Substitutions in a minibinder against a DUF4783 domain-containing protein

A tyrosine stands out from a sheet of strands in the target, a DUF4783 domain-containing protein from Chitinophagaceae. Around its ring lie serines, threonines and a leucine, bordered by arginines and lysines. An 80-residue minibinder lays two helices across this surface.

Target sequence: MINMKKIFLLAGLGWLLMSFTVQSDTENIINSLKLGDAKAVAAYFDAYIDLTLPGKDDIKNIGKNQAGITLKSFFDDVGVNGFDLTSQRESGNTMYIAGKLQTKDKGYNITMLLKNRDGKHQIISVRIN

Starting binder sequence: SNQENRELAQLIAELIARIKAIIDLIPELIAEPKAAIAQGGADGKKDAKEIKAEIREAIDLVKTTKENIEWLKKLIALNQ

The two are predicted to dock like this:
């Protein structure tokens, strides 16, 4: 059975190895958290999300752009420089991601709820405490 | 929707199972610092400080998982 991607670039000498890595939305979100890149995380927000930051009241139904600004302000204020994933579960089209944001002083727990819509994951809720 | 609530309920059930697994592990984690302290100086083994950190992490994980369960229950209540 020959089920190889054929790239017609080389005449008959050897195997052309083309490594194509497709990162899932989930991997991209996790990597953005590891980099402390709130803007890259916010790109996966739904149009409106629920957002909870440490010691603050829940912000329900905040728009994507304002949620991104708010998350970036928090990341910058505490100096997020890493992330450790502790749990990732999916049931149907709903995904749960939990882990710990790293800073120079202390870690913050972050939990996200995402919806999978036609293979695209969108963040609908973020809780940091 | 009813489907979203069923999915959230399934996530809660998985988190409850995770809590049970962590709780079942805690007695073994507690026993390791006693053995490490009594051992006294052998090489190649975890020291008591590392083991105590693992216990602290397990307790914190149970606490945060319980909080996340309550948060998911709130989301279900809001959906009805």

Every effect described here rests on a model's rating of a predicted interface, so structures and outcomes alike are computed, not measured. Each step alters the current lead, the best design so far, and is compared with it. All substitutions are in the binder.

1. What happens when p.Trp71Ser and p.Leu72Trp move a tryptophan one place along helix 2? Binder Trp71 lies across target Thr111, Leu113, Ser125 and Arg127, and binder Leu72 also touches Leu113. The pair is predicted to be damaging, and the starting design remains the current lead. The model cannot place the variant reliably. Serine probably cannot cover the surface that the broad ring does, and tryptophan may be too bulky at position 72, but the two effects cannot be separated.

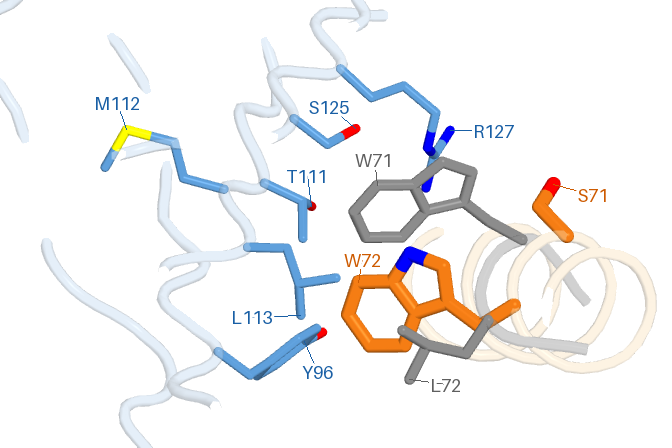
The substitutions p.Trp71Ser and p.Leu72Trp, laid onto the earlier pose near target Thr111, Leu113, Ser125 and Arg127, with old side chains gray, new ones orange and target residues blue. Here and below, any dashes link polar atoms that lie close in one sampled model; the text follows the consensus of the predictions, so the two can differ.

2. How does the binder fare with p.Glu7Gly and p.Leu61Ile? In helix 1, binder Glu7 rests against target Ser91, Gly92 and Thr94, hydrogen-bonds to Thr94 and the Asn93 backbone, and forms a salt bridge with Lys115. Binder Leu61, in helix 2, only grazes target Thr86. These substitutions are predicted to be damaging and are dropped. The variant's placement is uncertain. Glycine has no side chain to make those bonds and tends to loosen helices, which is a plausible cause, although the isoleucine may contribute.

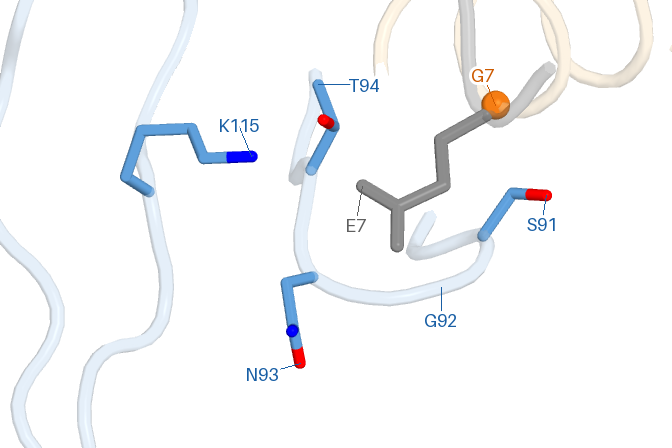
The site of p.Glu7Gly, with target Ser91, Gly92, Asn93, Thr94 and Lys115.

3. What does p.Leu78Arg do near the end of helix 2? Binder Leu78 has no lasting contact with the target. The substitution is predicted to be strongly advantageous, and the variant becomes the current lead. Arg78 forms a salt bridge with target Asp50. That pairing seems to outweigh both the like charge of nearby target Lys60 and a lost contact between binder Glu14 and target Arg89.

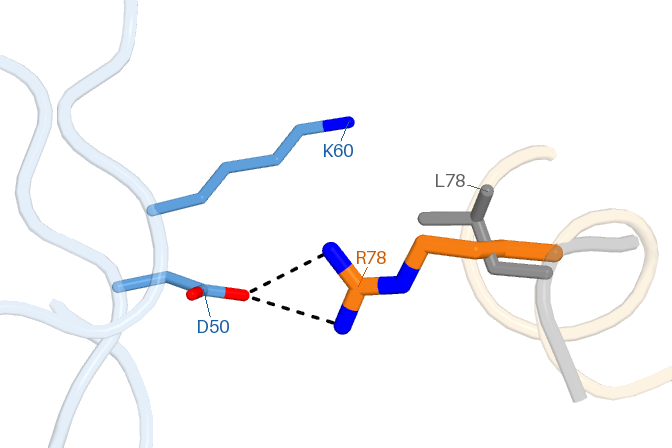
The site of p.Leu78Arg, with target Asp50 and Lys60.

4. Does side-chain shape matter in p.Leu11Ile? Binder Leu11, in helix 1, sits among target Arg89, Glu90, Ser91, Thr94 and Tyr96. Isoleucine is predicted to be advantageous and is carried forward. It touches the same residues except Glu90, so added contacts do not explain the gain. Its branch lies closer to the backbone and may fit this patch more snugly.

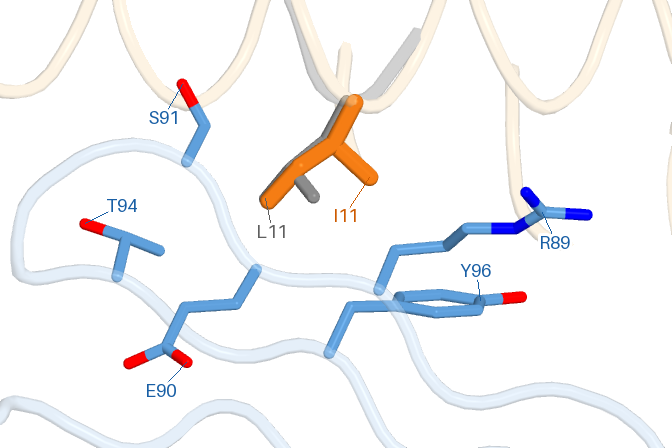
The substitution p.Leu11Ile among target Arg89, Glu90, Ser91, Thr94 and Tyr96.

5. What follows from combining p.Glu7Thr with p.Ile11Leu? Binder Glu7 bonds to target Asn93, Thr94 and Lys115, while binder Ile11 meets target Arg89, Ser91, Thr94 and Tyr96. The combination is predicted to be severely damaging, so the current lead stands. Thr7 reaches only Ser91, and Leu11 only Tyr96. Binder Leu8 and Gln10 also lose touch with target Leu113 and Ser91, respectively. Restoring leucine undoes the previous gain, and threonine, short and uncharged, probably adds to the cost by giving up the glutamate's bonds.

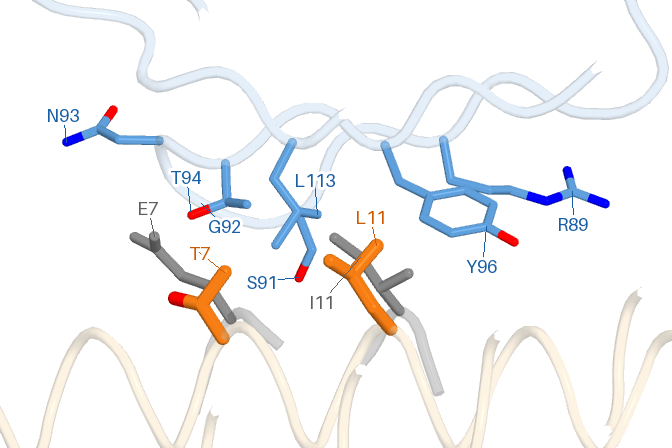
The substitutions p.Glu7Thr and p.Ile11Leu, with target residues including Arg89, Ser91, Thr94 and Tyr96.

6. What is the effect of removing a charge from helix 1 with p.Glu14Met? In the current lead, binder Glu14 again lies against target Arg89. Methionine is predicted to be tolerated, with essentially no change, and is not kept. It also lies along Arg89, while binder Ile11 loses that arginine and binder Gln10 loses target Ser91. A long side chain may be enough for this contact, whether acidic or neutral.

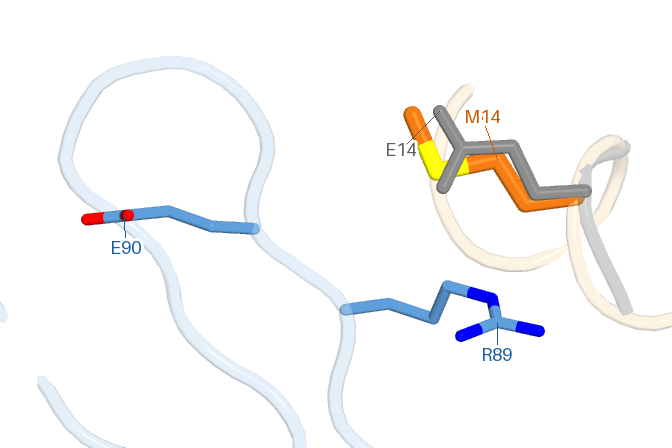
The site of p.Glu14Met, with target Arg89 and Glu90.

7. How do p.Ile11Ser and p.Glu67Thr act together? Binder Ile11 fills the patch beside target Thr94 and Tyr96, and binder Glu67, in helix 2, brushes target Arg127 and Asn129. Predicted to be severely damaging, the pair is set aside. No dependable arrangement of the complex emerges. A small polar serine would probably leave the patch poorly covered, and threonine removes a negative charge near Arg127, so either could contribute.

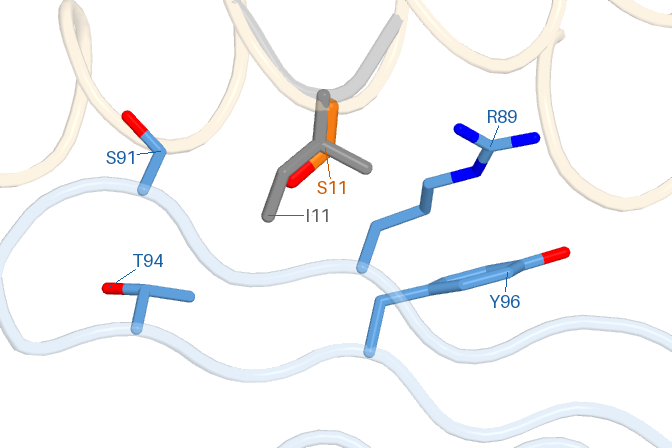
The substitution p.Ile11Ser, laid onto the earlier pose with target Arg89, Ser91, Thr94 and Tyr96.

8. What difference does one carbon make in p.Ile11Val? Binder Ile11 spans target Arg89, Ser91, Thr94 and Tyr96. The shorter residue is predicted to be damaging, and isoleucine stays. Val11 retains only the contact with Tyr96. Valine shares isoleucine's branching and leucine shares its size, yet both fare worse, which suggests that the position needs both features.

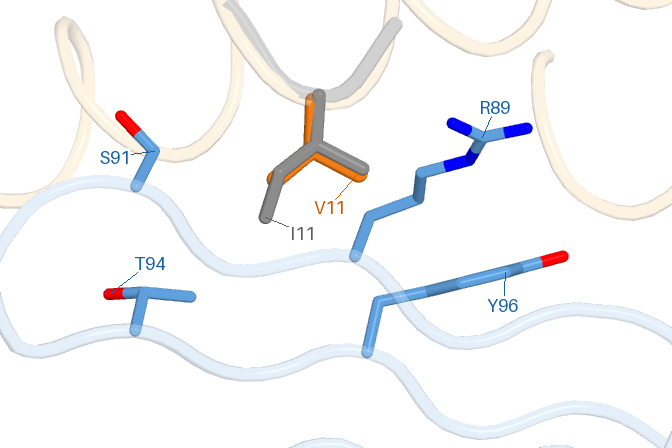
The site of p.Ile11Val, with target Arg89, Ser91, Thr94 and Tyr96.

9. What comes of p.Glu14Arg with p.Asn68Leu? Binder Glu14 touches target Arg89. Binder Asn68, in helix 2, nestles against target Tyr96 and Thr111 and hydrogen-bonds to both, as well as to Arg127. This step is predicted to be severely damaging and leaves the current lead unchanged. The model finds no convincing placement for the variant. Leucine resembles asparagine in size but cannot make its side-chain hydrogen bonds, and Arg14 may repel Arg89. Their shares of the loss are unknown.

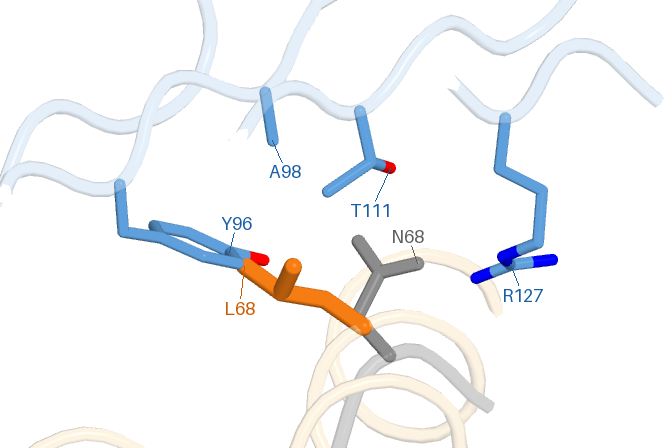
The substitution p.Asn68Leu, laid onto the earlier pose with target Tyr96, Ala98, Thr111 and Arg127.

10. How does the interface respond to two aspartates, p.Arg18Asp and p.Glu67Asp? Binder Arg18, in helix 1, hydrogen-bonds to the backbone of target Thr86 and sits near the like charge of Arg89. Binder Glu67 makes only glancing contact with target Arg127 and Asn129. Together the substitutions are predicted to be advantageous, and both enter the current lead. The binder shifts, with Asp18 touching target Leu17 and forming a salt bridge to Arg89, and Asp67 forming another to Arg127. Better charge matching is the likely reason, though neither substitution is tested alone.

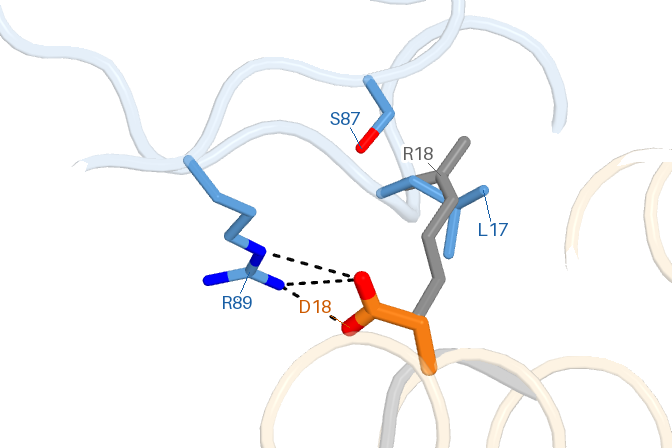
The substitution p.Arg18Asp, with the old binder laid onto the new pose beside target Leu17, Ser87 and Arg89.

11. What do p.Leu15Arg and p.Asp47Ala bring? Binder Leu15, in helix 1, leans on target Tyr96, whereas binder Asp47, in helix 2, has no regular partner on the target. They are predicted to be severely damaging, and neither is retained. The binder adopts a different pose, in which Arg15 meets target Ile124 and Ala47 still lacks a partner. A long, charged side chain may fit poorly against the tyrosine, although an indirect effect of Ala47 cannot be excluded.

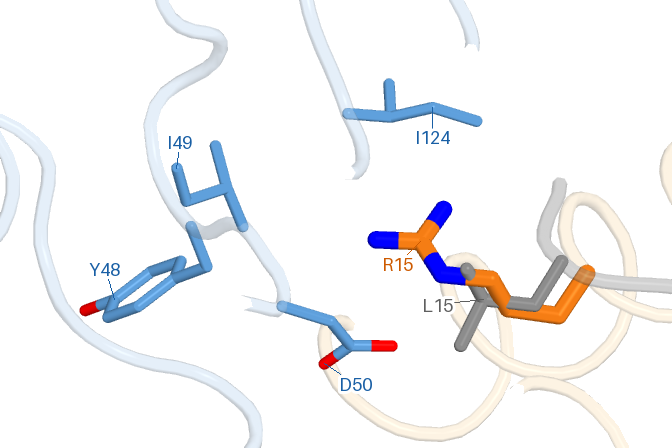
The substitution p.Leu15Arg, with the old binder laid onto the new pose beside target Tyr48, Ile49, Asp50 and Ile124.

12. What happens when p.Ile51Asn makes a position in helix 2 polar? Binder Ile51 touches Lys6 near the target's amino terminus. The substitution is predicted to be tolerated, about level with the current lead, and is not adopted. Asn51 keeps no consistent contact with the target, so the contact with Lys6 probably contributes little.

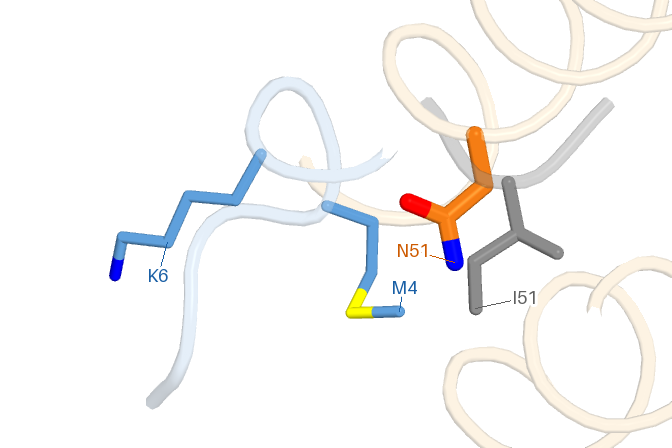
The site of p.Ile51Asn, with target Met4 and Lys6.

13. Where do p.Asp18Val and p.Arg78Asp take the design? Binder Asp18 touches target Leu17 and pairs with Arg89, while binder Arg78 pairs with target Asp50, close to Lys60. The result is predicted to be damaging, so both old residues stay. The pose shifts and both salt bridges disappear, with Val18 just skimming Arg89 and Asp78 scarcely reaching Lys60. The lost pairings probably account for the decline, in unknown proportions.

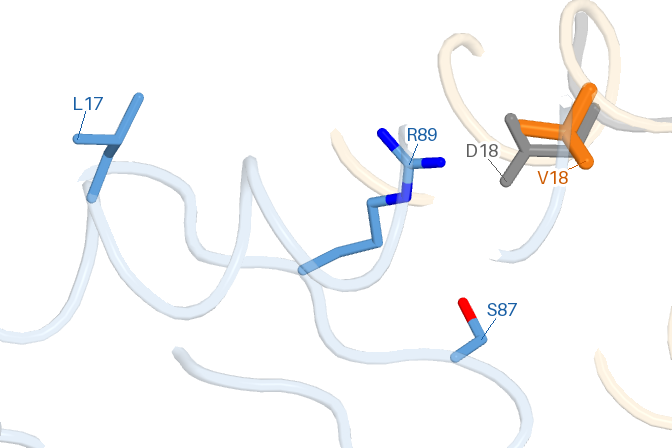
The site of p.Asp18Val, with target Leu17, Ser87 and Arg89.

14. How does p.Glu14Met behave alongside p.Pro33Leu? Binder Glu14 rests on target Arg89, and binder Pro33, further along helix 1, makes no persistent target contact. The pair is predicted to be advantageous and gives a new current lead. Met14 stays against Arg89, Leu33 gains no partner, and binder Gln10 now hydrogen-bonds to target Ser91 instead of simply touching it. The contacts do not settle the cause. Methionine makes no difference in step 6, but it may suit Arg89 better once binder Asp18 supplies a countercharge, or replacing proline may steady the helix.

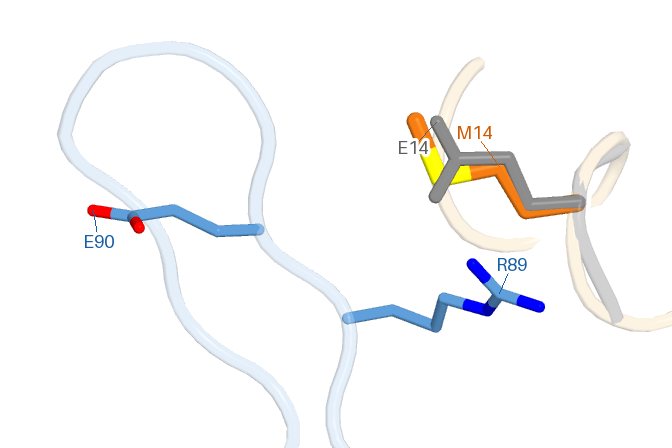
The substitution p.Glu14Met beside target Arg89 and Glu90.

15. Does the added charge of p.Ala42Glu matter? Binder Ala42, in helix 2, has no sustained contact with the target. Glutamate is predicted to be tolerated, with no appreciable change, and the current lead keeps alanine. Glu42 likewise finds no partner, presumably because it lies too far from the target.

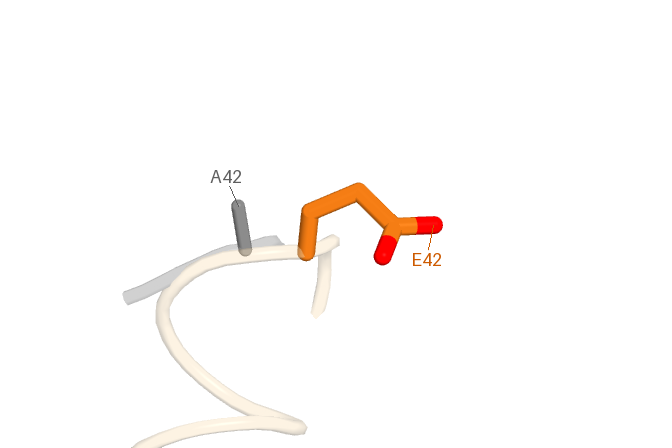
The site of p.Ala42Glu, with no target residue close enough to be drawn.

16. What results from two valines, p.Glu32Val and p.Glu54Val? Binder Glu32, in helix 1, touches target Met1 and Ile2 and hydrogen-bonds to the Ile2 backbone. Binder Glu54, in helix 2, touches target Met4. The pair is predicted to be tolerated but brings no gain, and it is not carried forward. Neither valine holds a contact with the target, which again suggests that these contacts near its amino terminus matter little.

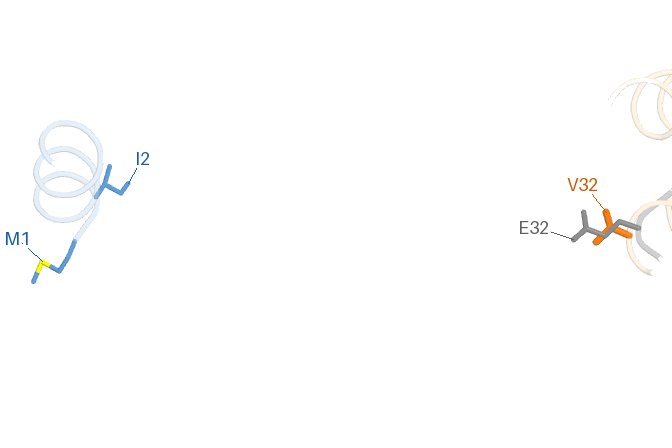
The site of p.Glu32Val, with target Met1 and Ile2.

The best design overall is the one from step 14, carrying p.Leu11Ile, p.Glu14Met, p.Arg18Asp, p.Pro33Leu, p.Glu67Asp and p.Leu78Arg. It is predicted to be far better than the starting design, and its interface is modelled with confidence.

Final binder sequence: SNQENRELAQIIAMLIADIKAIIDLIPELIAELKAAIAQGGADGKKDAKEIKAEIREAIDLVKTTKDNIEWLKKLIARNQ

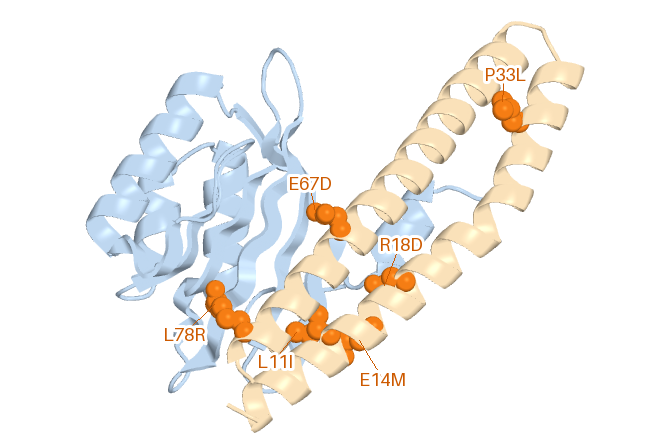
The whole final complex, with the target pale blue, the binder pale orange and the side chains that differ from the start as orange spheres.

Against this target, the predictions favor a close-fitting center around its Tyr96. On binder helix 1, that means isoleucine at position 11, in preference to leucine or valine, and leucine at 15. On helix 2, it means a hydrogen-bonding asparagine at 68, with tryptophan at 71 and leucine at 72 over target Leu113. The case for positions 15, 68, 71 and 72 rests on paired substitutions and is less certain.

Around that center, the predictions favor complementary charges. The clearest is binder Arg78 opposite target Asp50. Paired substitutions also support binder Glu7, Asp18 and Asp67, which face target Lys115, Arg89 and Arg127, respectively. Binder position 14 accepts glutamate or methionine, with methionine preferred in the company of Leu33, while positions 32, 42, 51 and 54 appear indifferent to the substitutions tried. The predictions argue against shrinking the central side chains, removing the polar groups at 7 and 68, breaking the salt bridges, or putting positive charge at 14, 15 or 18, close to the target's Arg89 and Tyr96.